Designing a minibinder against L-rhamnose mutarotase

The target is L-rhamnose mutarotase from a Christensenellaceae bacterium.

Target sequence: MKKRYCFVIEINEDQMEDYVALHKNPWPETLKGLKDAGADELVIYRYKNFSILFYECEDINKVYKLWGANETCPKWNERLKNAYKISPKIDGSGDVETLEKIFDLNQQLAGKLEPY

Starting binder sequence: SEAEKLNKEFEKLEKELEAAAKKGDKKKADEVITKGKKVKKKLVEEIKKDPDVDVAPVQAFLSAQAKYEEAQAASQ

Computed backbone of the complex, before any changes:
Amino acid sequence: MKKRYCFVIEINEDQMEDYVALHKNPWPETLKGLKDAGADELVIYRYKNFSILFYECEDINKVYKLWGANETCPKWNERLKNAYKISPKIDGSGDVETLEKIFDLNQQLAGKLEPY
Amino acid sequence: SEAEKLNKEFEKLEKELEAAAKKGDKKKADEVITKGKKVKKKLVEEIKKDPDVDVAPVQAFLSAQAKYEEAQAASQ
């Protein structure tokens, strides 16, 4: 069943423009790797030096476990090694700390807000 | 478990790759990388069944592979 997740990464100020540029013109193999890992949707917004990632997928922890086993992952991480100031664990070593969902129109129309 | 066997294989493959790279043995390094691809396909199937599978060993191997491939490109 598809769920919705959101998390935030704070990007080092001197790296933010490179971070944005990379995500606007990303490696094709990163796109394929994330899709193969089960990311049904991933939309990223920038606010100041924050990257806001919105996922739709069955299980975000499974996505990052499968992505972590992709040969592109270490190359992508090396490319971005200086970018992250504050980030949840997205290396597959544990659960991804996501933001609390506090409103979901369709779930609440159906009678109950679910955590994802 | 199958995942634990595959993870031990990745630990072995990582050491073999590092040794081959240090000796400049490109043929051995390429053989290890090819075997790693086969083991990875099996591990991916285990991850699909059980998201608690430990991925640290495959990540370490893939990082060693990436460093090896980068070094090869730089030497050409």
């Amino acid at each position: 069943m598809k769920k919705r997740y959101c998390f935030v990464i704070e990007i080092n100020e001197d790296q933010m423009e490179d971070y944005v540029a990379l995500h606007k013109n990303p490696w094709p193999e990163t796109l394929k790797g994330l899709k193969d890992a089960g990311a049904d949707e991933l939309v990223i917004y920038r606010y100041k030096n924050f990257s806001i990632l919105f996922y739709e997928c069955e299980d975000i922890n499974k996505v990052y476990k499968l992505w972590g086993a992709n040969e592109t992952c270490p190359k992508w991480n090396e490319r971005l090694k200086n970018a992250y100031k504050i980030s949840p664990k997205i290396d597959g070593s544990g659960d991804v700390e996501t933001l609390e969902k506090i409103f979901d129109l369709n779930q609440q129309l159906a009678g109950k807000l679910e955590p994802y | 478990s199958e995942a634990e066997k595959l993870n031990k294989e990745f630990e072995k493959l990582e050491k073999e790759l590092e040794a081959a790279a240090k000796k400049g043995d490109k043929k051995k390094a390429d053989e290890v990388i090819t075997k790693g691809k086969k083991v990875k396909k099996k591990l991916v199937e285990e991850i699909k069944k059980d998201p608690d599978v430990d991925v640290a060993p495959v990540q370490a191997f893939l990082s060693a592979q990436a460093k090896y491939e980068e070094a090869q490109a730089a030497s050409q």

All structures and effects on binding described here come from computer prediction, not from laboratory experiments.

Problem 1. Give a verdict on changing Val55 to Gln in the binder's third helix: tighter, looser or the same binding?

Solution. Much looser, by prediction. Val55 rests against the target's Lys65 and Gly92, and with Gln the model finds no reliable complex. A polar amide probably suits this spot less than a compact hydrophobic group. The starting binder remains the working design.

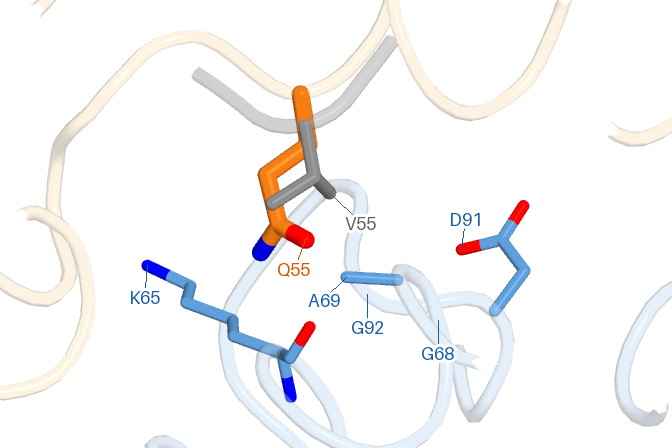
Val55 to Gln near the target's Lys65 and Gly92, with the old side chain gray, the new one orange and target residues blue. The close-ups each come from a single predicted structure, whose polar contacts are dashed; a bond that most other predictions lack is treated as absent in the text.

Problem 2. Would Glu69 to Gln, in the binder's third helix, count as an affinity-maturing change?

Solution. No, predicted affinity stays about flat. The salt bridge to the target's Lys75 dwindles to a glancing touch, while the binder's Gln65 gains a hydrogen bond to the target's Glu71. Either the bridge matters little or the new bond compensates. Glu69 stays.

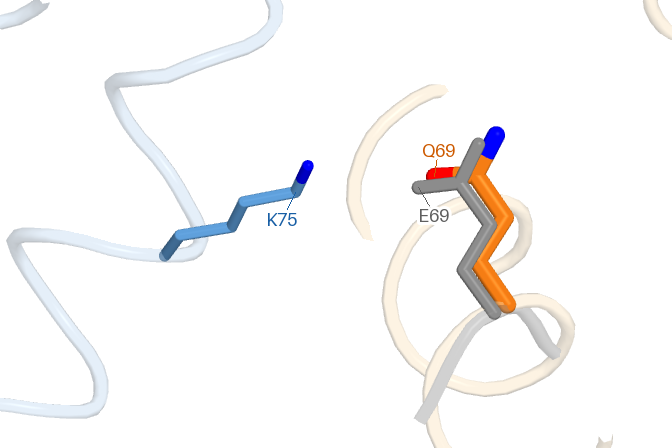
Glu69 to Gln beside the target's Lys75.

Problem 3. Rate Pro51 to Val, in the loop between the binder's second and third helices.

Solution. Very harmful to binding, most likely. The backbone at Pro51 hydrogen-bonds to the target's Lys65, but the Val design has no dependable docking position. Valine's branching may disfavor the loop shape this bond needs. Pro51 is retained.

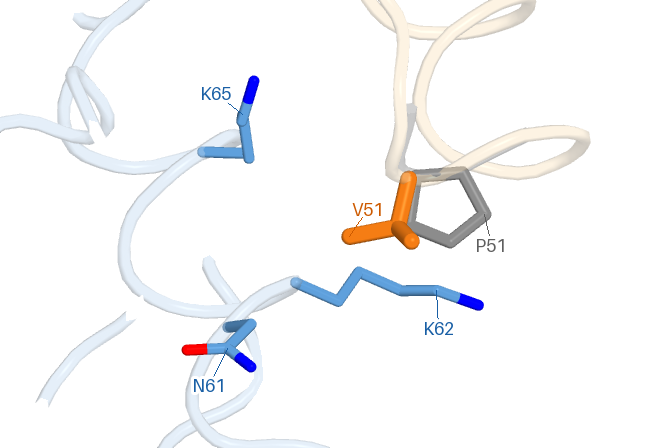
Pro51 to Val near the target's Asn61, Lys62 and Lys65.

Problem 4. Predict the consequence for target engagement of the binder changes Val55 to Tyr and Glu69 to Asn.

Solution. Probably far weaker engagement. The pair replaces the side chains meeting the target's Lys65, Gly92 and Lys75, and no convincing complex forms. Since position 69 tolerates another amide, Gln, crowding by the tyrosine ring is the likelier cause, though unproven. Neither change is kept.

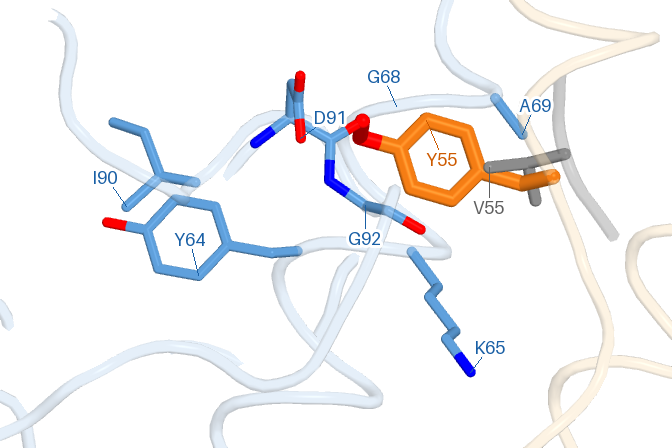
Val55 to Tyr among the target's Tyr64, Lys65, Asp91 and Gly92.

Problem 5. Is binding tighter, looser or the same with Ser63 to Lys in the binder's third helix?

Solution. About the same in the model. Both side chains only graze the target's Pro74, so the added length and charge seem to find no partner. The working design keeps Ser63.

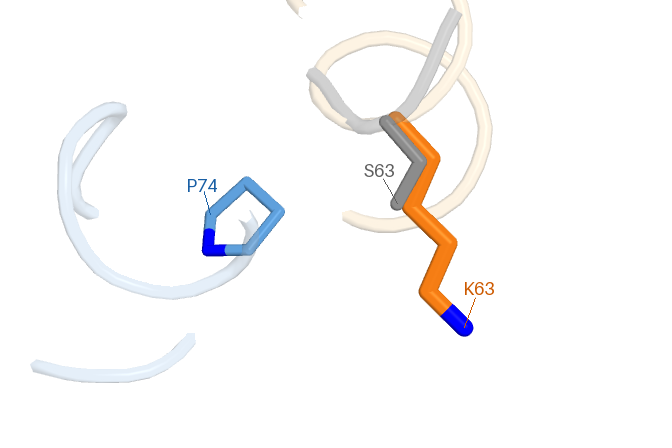
Ser63 to Lys near the target's Pro74.

Problem 6. Do Ile47 to Leu, in the binder's second helix, and Ala66 to Pro, in its third, mature affinity?

Solution. No, they are predicted to erode it severely. Ile47 lies against the target's Leu66, and the binder's Ala66 against the target's Lys75. After the changes, the binder cannot be placed with confidence. Proline tends to break helices, but leucine's different branching could also contribute. Both are discarded.

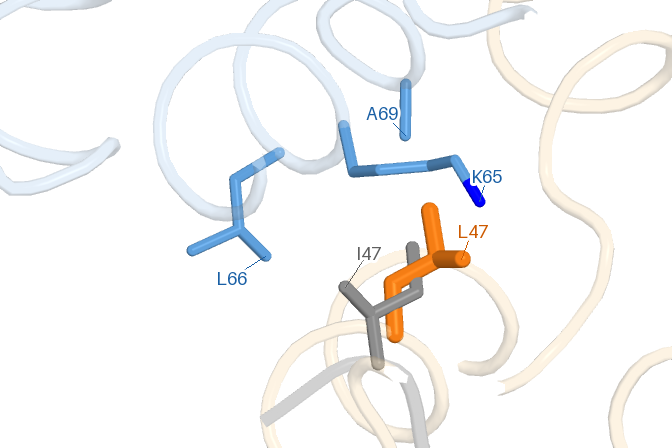
Ile47 to Leu, overlaid on the earlier design's pose, near the target's Lys65, Leu66 and Ala69.

Problem 7. How would you rate Lys40 to Met with Ile47 to Pro, both in the binder's second helix?

Solution. Strongly harmful, the model suggests, with no credible docking. Lys40 only brushes the target's Ala69, Asn70 and Glu71. The likelier culprit is Pro47, which removes the isoleucine that meets the target's Leu66 and may distort the helix. The pair is dropped.

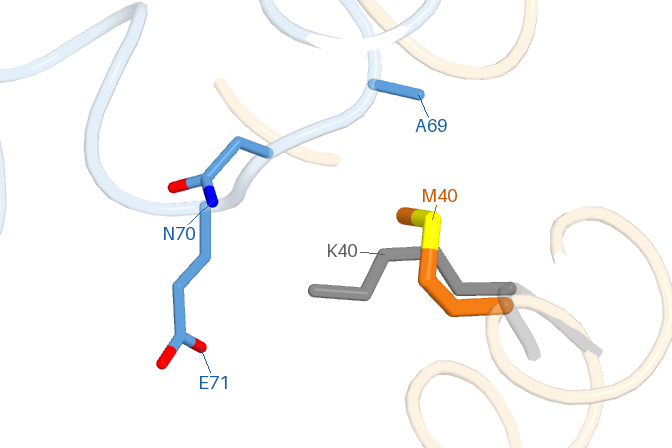
Lys40 to Met, superimposed on the earlier design's pose, near the target's Ala69, Asn70 and Glu71.

Problem 8. What happens to engagement with Lys48 to Ile in the binder's second helix and Leu62 to Gln in its third?

Solution. It is expected to weaken greatly. The backbone at Lys48 bonds to the target's Lys62, while the binder's Leu62 covers the target's Ala69, Glu71 and Pro74. The new design has no trustworthy bound position. Making that leucine polar could be costly, but the two effects cannot be separated. Neither change survives.

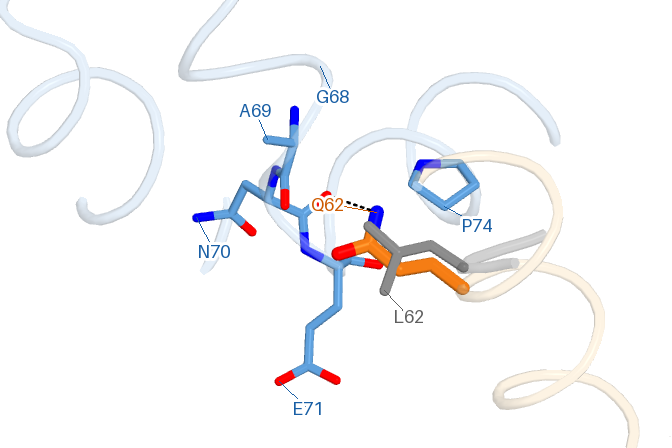
Leu62 to Gln facing the target's Ala69, Glu71 and Pro74.

Problem 9. Give a verdict on the binder change Ile47 to Val: tighter, looser or the same?

Solution. Looser, according to the prediction. Valine still touches the target's Leu66, but it is one carbon shorter and presumably fills this hydrophobic contact less completely. Ile47 stays.

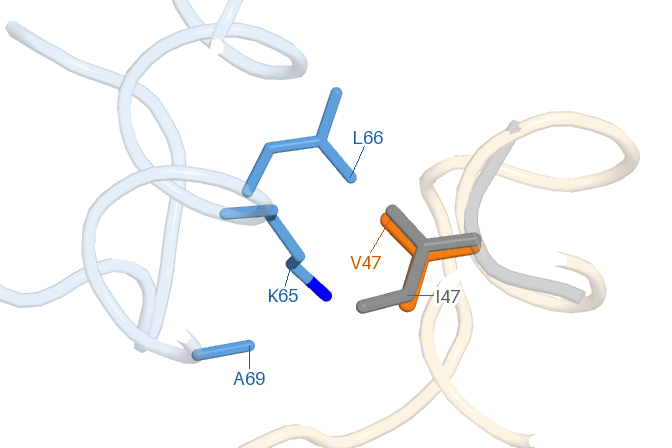
Ile47 to Val beside the target's Lys65, Leu66 and Ala69.

Problem 10. Would Lys48 to Pro in the binder be considered affinity-maturing?

Solution. No, predicted affinity falls sharply, and the model cannot settle on a complex. Proline may deform the end of the second helix, displacing the backbone that bonds to the target's Lys62. The working design keeps Lys48.

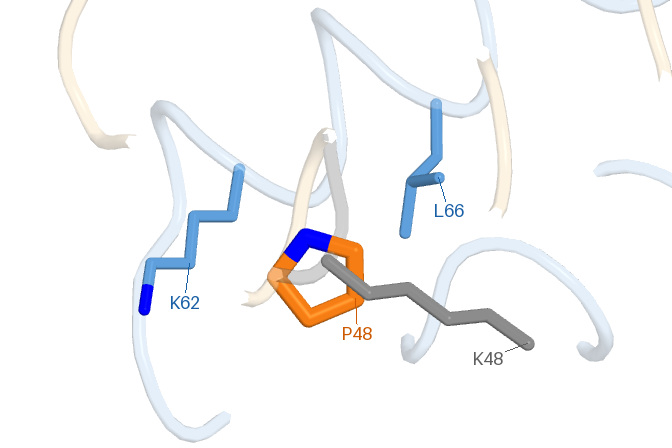
Lys48 to Pro near the target's Lys62 and Leu66.

Problem 11. Rate Val58 to Asn with Glu69 to Lys, both in the binder's third helix.

Solution. Most likely very harmful, leaving no reliable docking. Asn58 puts a polar group where valine meets the methyl of the target's Ala69. The binder's Lys69 replaces attraction to the target's Lys75 with possible repulsion. Either could be responsible, and both are set aside.

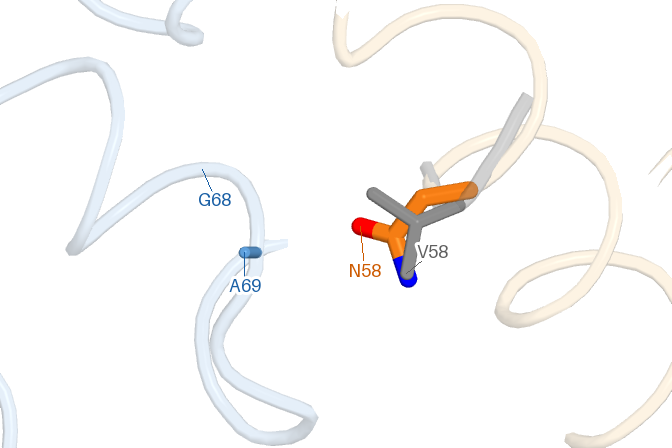
Val58 to Asn beside the target's Gly68 and Ala69.

Problem 12. Predict how the binder changes Lys48 to Arg and Gln59 to Asp affect engagement.

Solution. Probably much weaker engagement, with no convincing complex. Arg preserves the charge at position 48, where the bond to the target's Lys62 uses the backbone. Gln59, in the third helix, leans on the target's Gly68 and hydrogen-bonds to the backbone of its Asp91. The shorter, negative Asp may miss that bond and repel Asp91, although neither change is tested alone. Both are rejected.

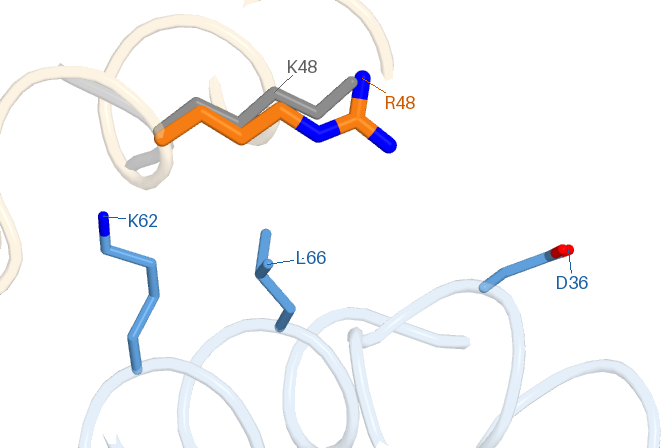
Lys48 to Arg near the target's Asp36, Lys62 and Leu66.

Problem 13. Does Val55 to Ile in the binder give tighter, looser or unchanged binding?

Solution. Tighter, by prediction. Isoleucine keeps the contacts with the target's Lys65 and Gly92 and also reaches its Gly68, while the binder's Leu62 now meets the target's Asn70. Given the Gln and Tyr designs, this site appears to have room for a little more hydrocarbon but not for a polar or bulky group. Ile55 enters the working design.

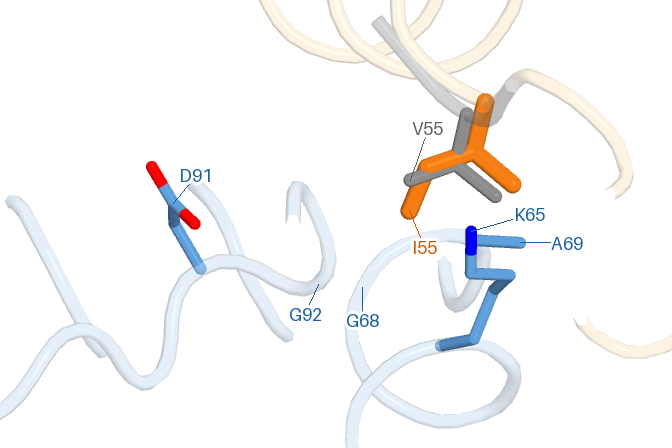
Val55 to Ile among the target's Lys65, Gly68 and Gly92.

Problem 14. Are Asp30 to Asn and Lys40 to Arg, in the binder's second helix, affinity-maturing together?

Solution. Yes, predicted affinity improves. Where Lys40 hardly touches the target, Arg40 hydrogen-bonds to the backbone of the target's Ala69, plausibly helped by its longer reach and extra donor groups. The binder's Lys37 also gains a salt bridge with the target's Glu71. Position 30 makes no lasting contact either way, so Arg40 is the more visible contributor, though it is not isolated. Both changes are carried forward.

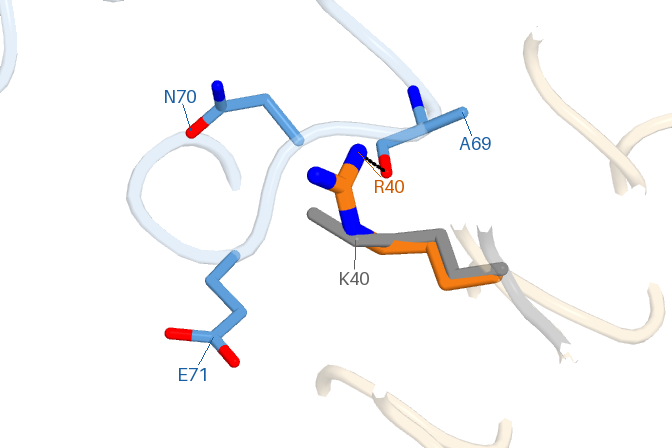
Lys40 to Arg beside the target's Ala69, Asn70 and Glu71.

Problem 15. Rate Ala66 to Leu as a modification to the binder.

Solution. Harmful to binding, most likely. Leucine touches the target's Pro74 as well as Lys75, but the binder's Leu62 loses contact with the target's Asn70. The extra bulk may nudge the third helix out of its best fit. Ala66 stays.

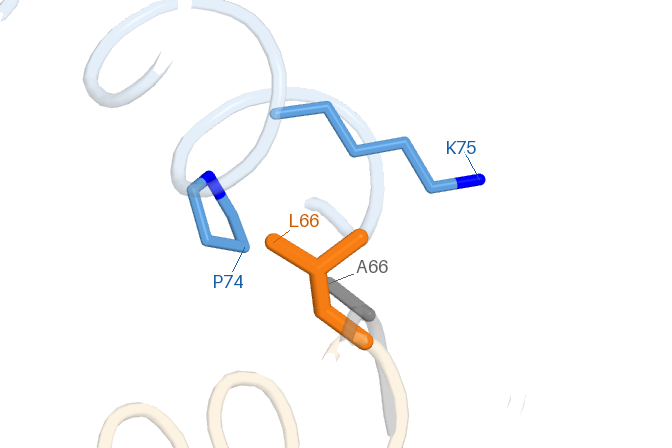
Ala66 to Leu against the target's Pro74 and Lys75.

Problem 16. What do Glu14 to Tyr, in the binder's first helix, and Pro51 to Asp, in its loop, do to engagement?

Solution. They probably strengthen it. In the working design, Pro51 rests against the target's Lys62. Asp51 forms a salt bridge with that lysine and keeps the backbone bond to the target's Lys65, despite lying near the target's negative Asp59. The binder's backbone now bonds to Lys62 from Ile47 and Asp50 instead of Lys48, and its Gln59 no longer leans on the target's Gly68. So proline is not essential, and Asp may suit this loop and its neighboring lysines better than Val. Position 14 has no steady target contact, but an indirect effect remains possible. Both changes join the working design.

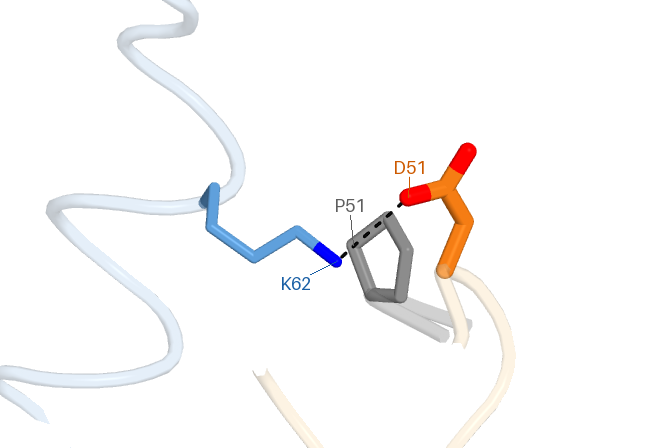
Pro51 to Asp beside the target's Lys62.

Problem 17. Give a verdict on the binder changes Ile47 to Arg and Glu69 to Trp: tighter, looser or the same?

Solution. Far looser in the model, which finds no dependable complex. Ile47 now lies against the target's Lys65 and Leu66, with its backbone bonded to the target's Lys62, so Arg would bring positive charge to a hydrophobic contact flanked by lysines. Trp69 adds bulk and forfeits the bridge to the target's Lys75. Either may contribute, and neither is kept.

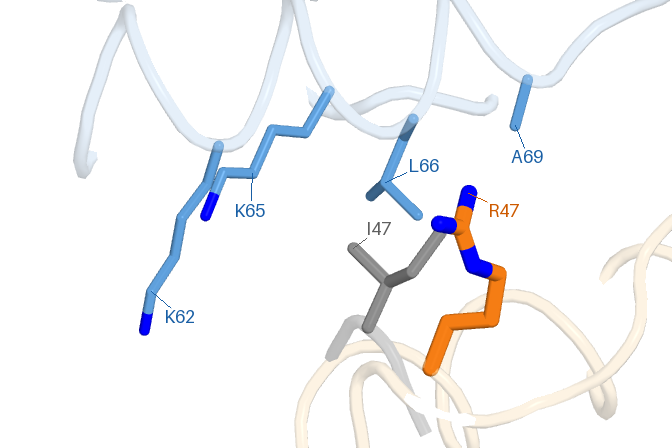
Ile47 to Arg among the target's Lys62, Lys65, Leu66 and Ala69.

The best design overall is that of Problem 16, predicted to bind far better than the starting binder and with a confidently modelled interface. It carries Glu14 to Tyr, Asp30 to Asn, Lys40 to Arg, Pro51 to Asp and Val55 to Ile.

Final binder sequence: SEAEKLNKEFEKLYKELEAAAKKGDKKKANEVITKGKKVRKKLVEEIKKDDDVDIAPVQAFLSAQAKYEEAQAASQ

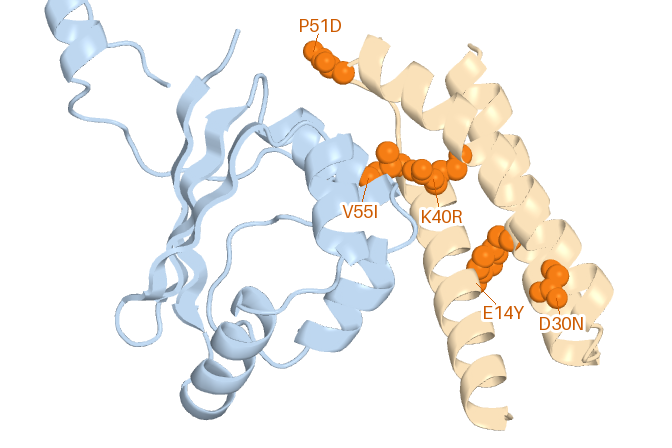
The final complex, with the target pale blue, the binder pale orange and side chains that differ from the start as orange spheres.

Against this target, the predictions favor closely fitted hydrophobic side chains at the center of the interface. The binder's Ile47 meets the target's Lys65 and Leu66, and its Ile55 meets Lys65, Gly68 and Gly92. Isoleucine beats valine at both positions. The binder's Val58 and Leu62 cover the target's Ala69 and its surroundings, while the binder's small Ala66 is preferred to leucine beside the target's Pro74 and Lys75.

Around this center, the favored designs have polar partners for the target's charges and backbone. The binder's Asp51 and nearby backbone hold the target's Lys62 and Lys65. Its Arg40 and Gln59 bond to the target's backbone, and its Lys37 pairs with the target's Glu71. Binder position 69 accepts Glu or Gln, and position 63 accepts Ser or Lys.

The predictions argue against Gln at binder position 55, Val at 51 and Pro at 48. On weaker evidence from paired changes, they also discourage other prolines in the contacting helices, a large ring at 55, polar or charged residues at 47, 58 and 62, and Asp at 59.